User: The target is an acylphosphatase from Cytophagales, and the binder is a nanobody.

Target sequence: MKNLRILVSGKVQGVFFRASARSEAKAQNLVGFAKNLPDGDVLIEAMGEEESLEKFLKWCSRGPIMAQVNSVKTEEIPLSDFTSFDINY

Starting design: EVQLVESGGGLVQAGGSLRLFCAASGFTPQKYSMSWLRQAPGKRREWVALIFSKGVGDYADSVKDRFTISRDNAKNTVSLQMNSLKPEDTAIYFCARARPFIIGREERHYAYWGQGTQVTVSS

Backbone model:
């Protein structure tokens, strides 16, 4: 069980990135959130099993079809009390 | 010191198979994704495949379903099984390790490189 802060840079807002990330996170049994940042990046916190997180990161590096992902940066962070994967505004 | 040494390249007929190996040292294998990239004559180095520390792999569309990346963390080795080879797979193949905390599918995402191993696929 790990929690990751994930920063997705590129053409990643306005392309359904957060909604698609929620669907992928649910498919991988991950909890956390996805949020658009003012600088154009998408911030994600995702918590779950390491292999599930790797599959989720693989997805993040590609994104939904309209996205152009330039980079994905990760940081391990303390576990949190998430119970679902939400879209934050 | 990070060191990456590729081997297993050679000449093979189209439709054939090769397995490449990368011996890696000087870093903790569980913290890094590893990749294979390739450079065909006169072209830029392109990403081929990556593998995460727990074994999840990802592939360029041009090699998906033909190539398989795997790793052995105990030996700190990465391998690339290449099946159904085509003349357009002819290239120097490089083993690479990503920049810290970066996941990506482009040359710029990688900081450490081996010297490369030549793969030549004849028609």
């Amino acid at each position: 069980m790990k929690n990751l802060r994930i920063l997705v840079s590129g053409k990643v807002q306005g392309v359904f990135f957060r909604a698609s990330a929620r669907s992928e996170a649910k498919a991988q049994n991950l909890v956390g959130f996805a949020k658009n940042l003012p600088d154009g990046d998408v911030l994600i916190e995702a918590m779950g099993e390491e292999e599930s997180l790797e599959k989720f990161l693989k997805w993040c590096s590609r994104g939904p079809i309209m996205a152009q992902v330039n980079s994905v940066k990760t940081e391990e962070i303390p576990l949190s009390d998430f119970t679902s994967f939400d879209i934050n505004y | 010191e990070v060191q990456l040494v590729e081997s297993g390249g050679g000449l093979v007929q189209a439709g054939g198979s090769l397995r490449l190996f990368c011996a890696a040292s000087g870093f903790t294998p569980q913290k890094y994704s590893m990749s294979w990239l390739r450079q065909a004559p006169g072209k830029r180095r392109e990403w081929v495949a990556l593998i995460f520390s727990k074994g999840v792999g990802d592939y360029a569309d041009s090699v998906k379903d033909r190539f398989t990346i795997s790793r052995d963390n105990a030996k700190n080795t990465v391998s690339l099984q290449m099946n159904s080879l085509k003349p357009e797979d002819t290239a120097i193949y490089f083993c690479a390790r990503a920049r810290p905390f970066i996941i990506g599918r482009e040359e710029r995402h990688y900081a450490y490189w081996g010297q490369g191993t030549q793969v030549t696929v004849s028609s």

How does this design sit on the target?

Model: All structures and binding effects here are computed, and none has been tested experimentally. Numbering is sequential along each chain, not by an antibody scheme.

The binder's CDR2 lies along a target helix. Binder F52 rests against target E54, L57 and K58, while binder K54 and D58 form salt bridges with target E50 and R62, respectively. CDR3 follows a target strand, pairing the backbones of binder F101 and I103 with those of target T74 and V72. Binder R105 reaches target S61 and R62.

User: What does F101G do?

Model: It ranks higher and becomes the running best. Binder G101 keeps the backbone pairing with target T74 and adds further hydrogen bonding to that residue. The phenylalanine ring has no steady contact to lose, and glycine's flexibility may let the main chain settle closer to the strand.

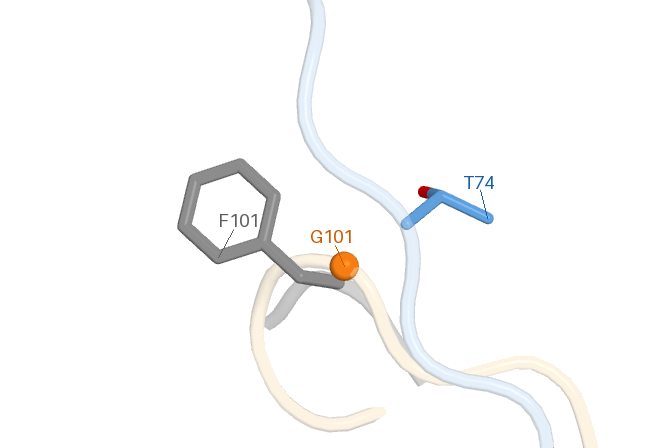
F101G beside target T74, with the old side chain in gray, the new in orange and target residues in blue. Here and below, any dashes link polar atoms that lie close in one sampled model; a bond that most other predictions lack is treated as absent in the text.

User: What about K54T?

Model: This candidate ranks far lower. In the running best, binder K54 lies against target E50 and E54, and its backbone hydrogen bonds to the latter. The variant has no reliable pose, so its contacts are unknown, but removing a positive charge beside these glutamates is a plausible cost.

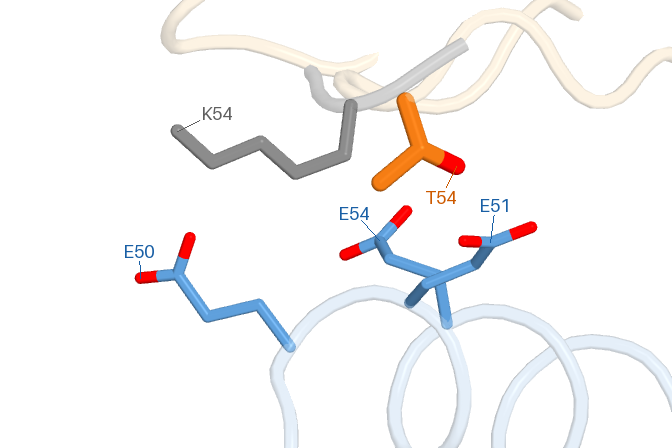
K54T with target E50, E51 and E54.

User: And K54T/R105E?

Model: The calculation strongly disfavors the pair. Binder R105 hydrogen bonds to target S61 but sits near the like charge of target R62, so glutamate might seem a natural fit. The candidate cannot be placed with confidence, however, and since K54T alone fares very poorly, it says little about R105E.

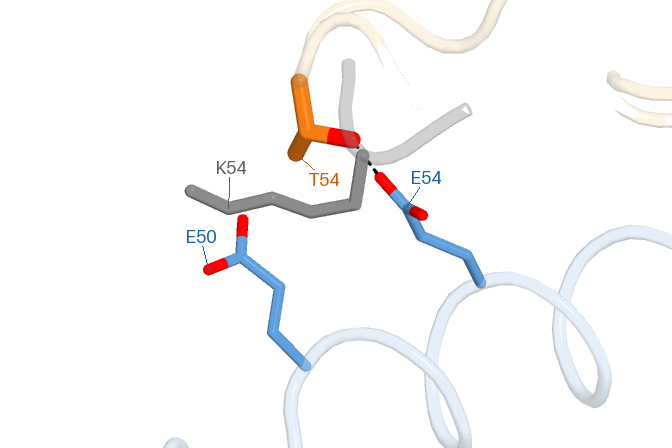
K54T with target E50 and E54.

User: How does D58E/I103F/R105W fare?

Model: It is predicted to bind much more weakly. The substitutions alter binder D58, which pairs with target R62; binder I103, which nestles against target L57 and V72; and binder R105, beside target S61. The aromatic rings may be too bulky here, but no dependable structure emerges and no single substitution can be blamed.

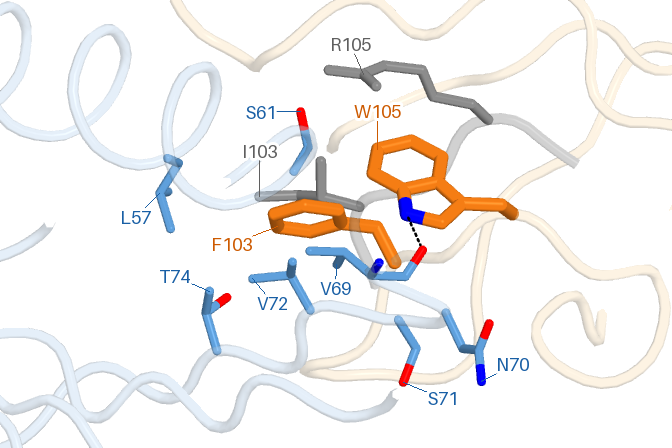
I103F and R105W near target L57, S61, V72 and T74.

User: What happens with S53P/I103V?

Model: This pair ranks higher, and both substitutions carry forward. Binder P53 gives up serine's hydrogen bonds to target E54 and only grazes it, while the backbone of binder V56 gains a bond to that glutamate. Binder V103 preserves isoleucine's packing on target L57 and V72 and its backbone pairing, though binder R105 stops packing against target S61. Proline may stiffen CDR2, or the smaller valine may fit more easily; their effects are not separated.

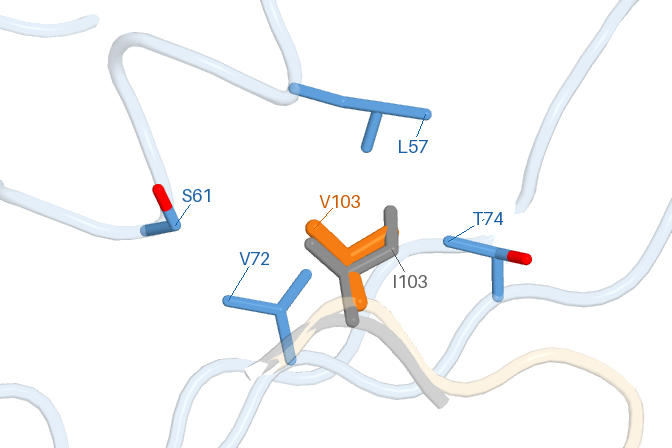
I103V among target L57, S61, V72 and T74.

User: What about F52K/V103L/R105T?

Model: It ranks far below the running best. Lysine replaces the binder ring that lies on target E54, L57 and K58, which could sacrifice nonpolar packing and bring like charges together. Leucine adds bulk near target V72, and threonine shortens the reach toward target S61. These are only possible causes, since the modeled placement is uncertain.

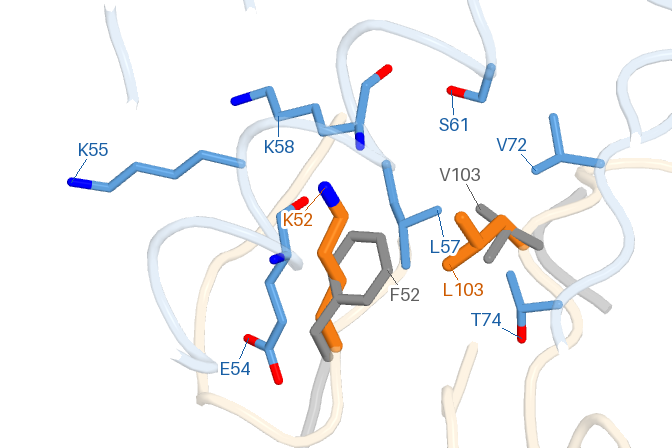
V103L and F52K laid onto the earlier design's pose, near target E54, L57, K58 and V72.

User: And P53R/G55E?

Model: The combination is predicted to be strongly deleterious. Binder P53 and G55 only brush target E54, and the variant has no trustworthy pose, so contacts do not explain the result. Proline and glycine have unusual backbone preferences, and replacing both may reshape the CDR2 turn.

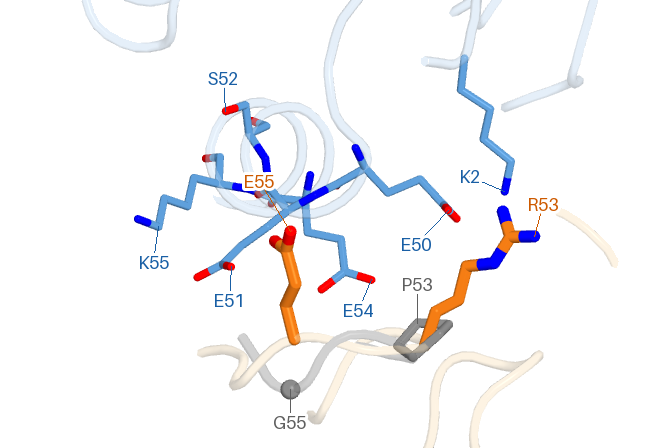
P53R and G55E laid onto the earlier design's pose, near target E50, E51, E54 and K55.

User: What does F52H/Y59D do?

Model: Much weaker binding is predicted, with no settled pose. Histidine offers a smaller, more polar ring where binder F52 meets target L57 and its neighbors. Binder Y59 bonds to target R62 through its backbone, which aspartate could also do, although losing the tyrosine might disturb the nanobody itself. Either substitution could be responsible.

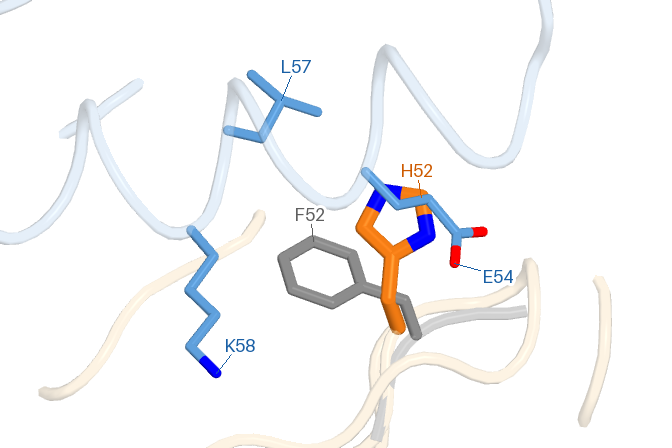
F52H laid onto the earlier design's pose, beside target E54, L57 and K58.

User: How about F52V/G101R/V103L?

Model: This candidate is heavily disfavored by the calculation. It shrinks the binder side chain resting on the target helix, replaces the flexible glycine beside target T74, and enlarges the residue against target L57 and V72. Both loops may fit less well, but the new contacts cannot be assigned reliably.

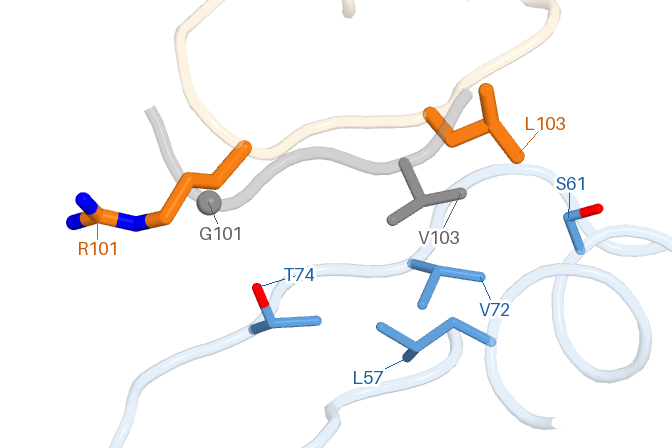
V103L and G101R with target L57, S61, V72 and T74.

User: What does K54I do on its own?

Model: It ranks far lower. Binder I54 still lies against target E50 and E54 and keeps the backbone hydrogen bond, but the salt bridge that lysine makes to target E50 in the running best is gone. This suggests that a purely nonpolar side chain suits the acidic patch poorly.

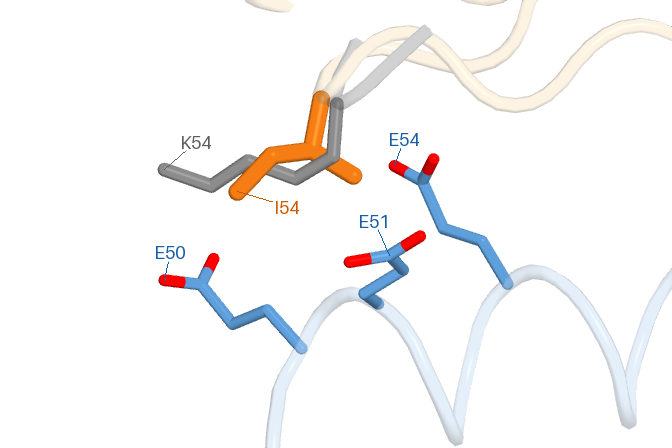
K54I beside target E50, E51 and E54.

User: And G55Y/D58Q?

Model: Predicted binding is much weaker, and the binder's position is unresolved. Binder D58 leans on target K58 and pairs with target R62, a charge match that neutral glutamine cannot supply. Tyrosine may also strain the turn at binder G55, which has only glancing contact with target E54.

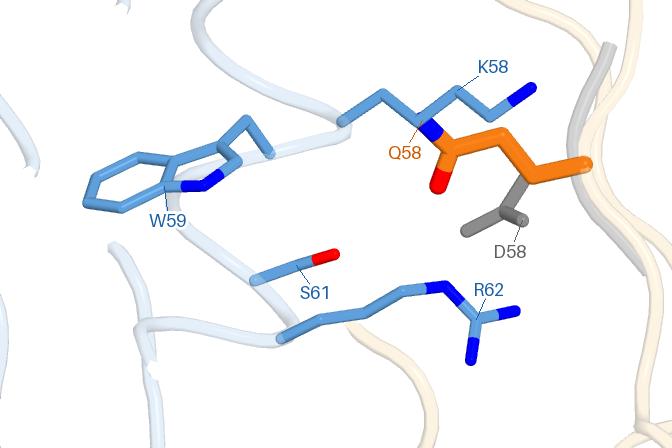
D58Q laid onto the earlier design's pose, near target K58, W59, S61 and R62.

User: What happens with P29F/S33I/R108K?

Model: The calculation favors it, making it the new running best. Binder positions 29 and 33, in CDR1, have no consistent target contact before or after. Binder K108 loses arginine's hydrogen bond to the backbone of target N70 and scarcely reaches that residue. The contacts do not explain the gain, though an indirect effect on loop shape is possible.

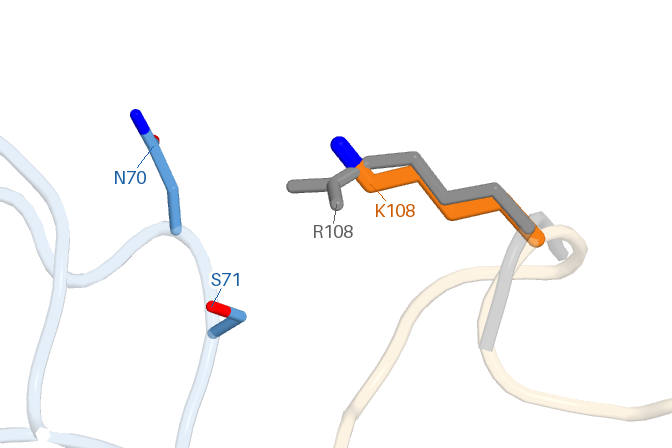
R108K beside target N70 and S71.

User: What about R105E alone?

Model: It ranks lower. Binder E105 turns the like-charge encounter with target R62 into a salt bridge and hydrogen bonds to target S61, but arginine's bond to the backbone of S61 is lost. That bond may matter more than the repulsion, so an added salt bridge need not improve a design.

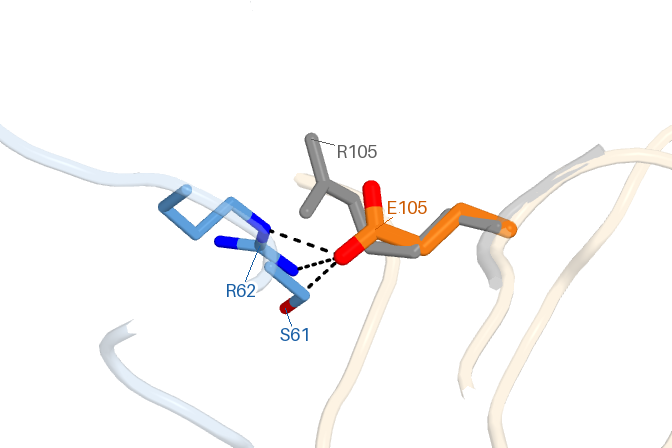
R105E with target S61 and R62.

User: How does K54T/I102T/V103I compare?

Model: It is predicted to be roughly neutral, so the running best stays. Binder T54 loses the salt bridge to target E50 but gains a side-chain hydrogen bond to target E54. Binder T102 largely gives up isoleucine's packing on target K73, while binder I103 keeps valine's contacts. Threonine's new bond may offer some compensation, but K54T alone ranks far lower in an earlier design, so its effect seems to depend on the surrounding sequence.

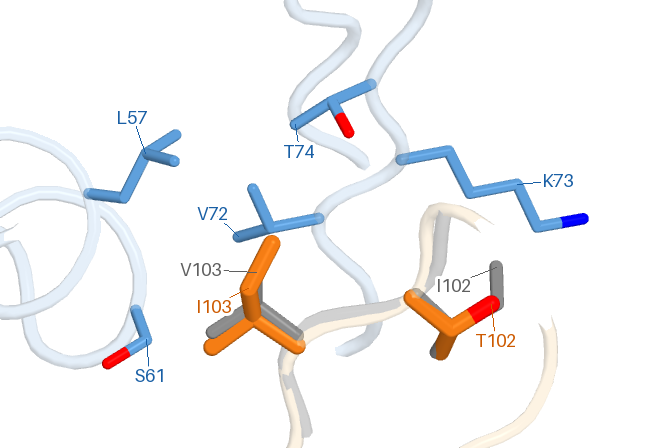
V103I and I102T near target L57, V72, K73 and T74.

User: And V56Y/G57Q?

Model: This pair ranks far lower. Binder Y56 rests on target E54 and K55 as valine does, and binder Q57 keeps the backbone hydrogen bond to target K58. The unchanged contacts leave the drop unexplained, although crowding or backbone strain from the larger residues is conceivable.

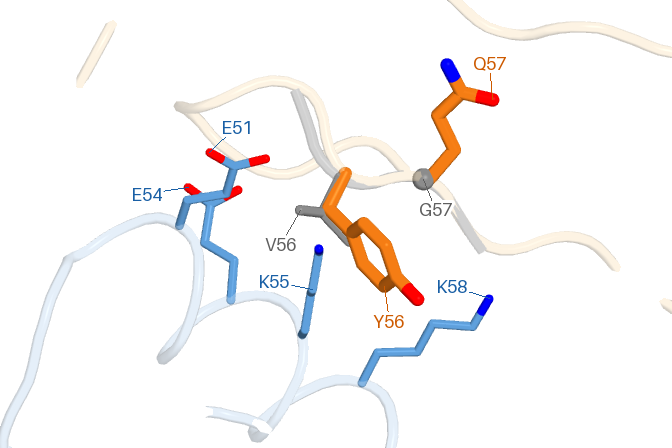
V56Y and G57Q with target E51, E54, K55 and K58.

User: What does V103L do by itself?

Model: It is predicted to bind more weakly. Binder L103 retains the contacts with target L57 and V72 and also reaches target S61. Elsewhere, binder G101 loses part of its hydrogen bonding to target T74, and binder H109 loses its bond to the backbone of target N70. Leucine branches farther from the backbone than valine or isoleucine, and that shape may nudge CDR3 out of alignment.

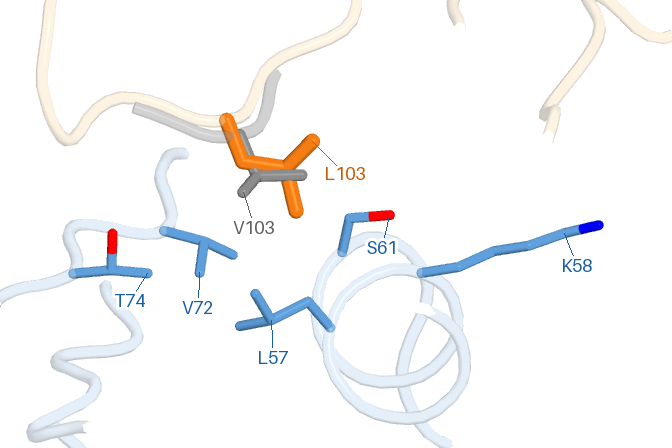
V103L among target L57, K58, S61, V72 and T74.

User: Which design is best overall?

Model: The one carrying P29F/S33I/S53P/F101G/I103V/R108K, which ranks far higher than the start and has a confidently predicted interface.

Its sequence is: EVQLVESGGGLVQAGGSLRLFCAASGFTFQKYIMSWLRQAPGKRREWVALIFPKGVGDYADSVKDRFTISRDNAKNTVSLQMNSLKPEDTAIYFCARARPGIVGREEKHYAYWGQGTQVTVSS

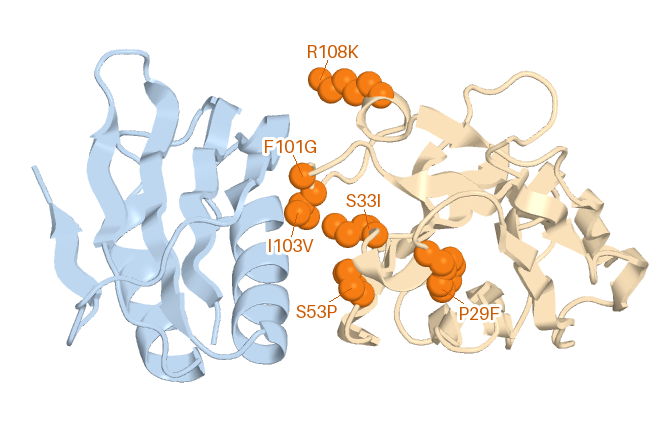
The whole final complex, with the target in pale blue, the binder in pale orange and side chains that differ from the start as orange spheres.

User: What does this target want from a binder?

Model: Along the helix, the predictions favor nonpolar packing flanked by complementary charges: binder F52 against target L57, binder K54 near target E50, and binder D58 paired with target R62, which also forms a salt bridge with binder framework residue D61 in the best design. At binder position 105, they prefer arginine, bonded to the backbone of target S61, over glutamate.

Along the strand, they favor backbone pairing, with glycine at binder position 101 and a compact, beta-branched side chain such as valine at 103. Binder I102 adds packing on target K73, and binder H109 bonds to target N70.

The calculations argue against isoleucine at binder position 54 and leucine at 103, and make threonine at 54 a risk. They also disfavor every candidate that replaces binder F52, D58 or the CDR2 glycines G55 and G57, though that evidence comes only from combined substitutions.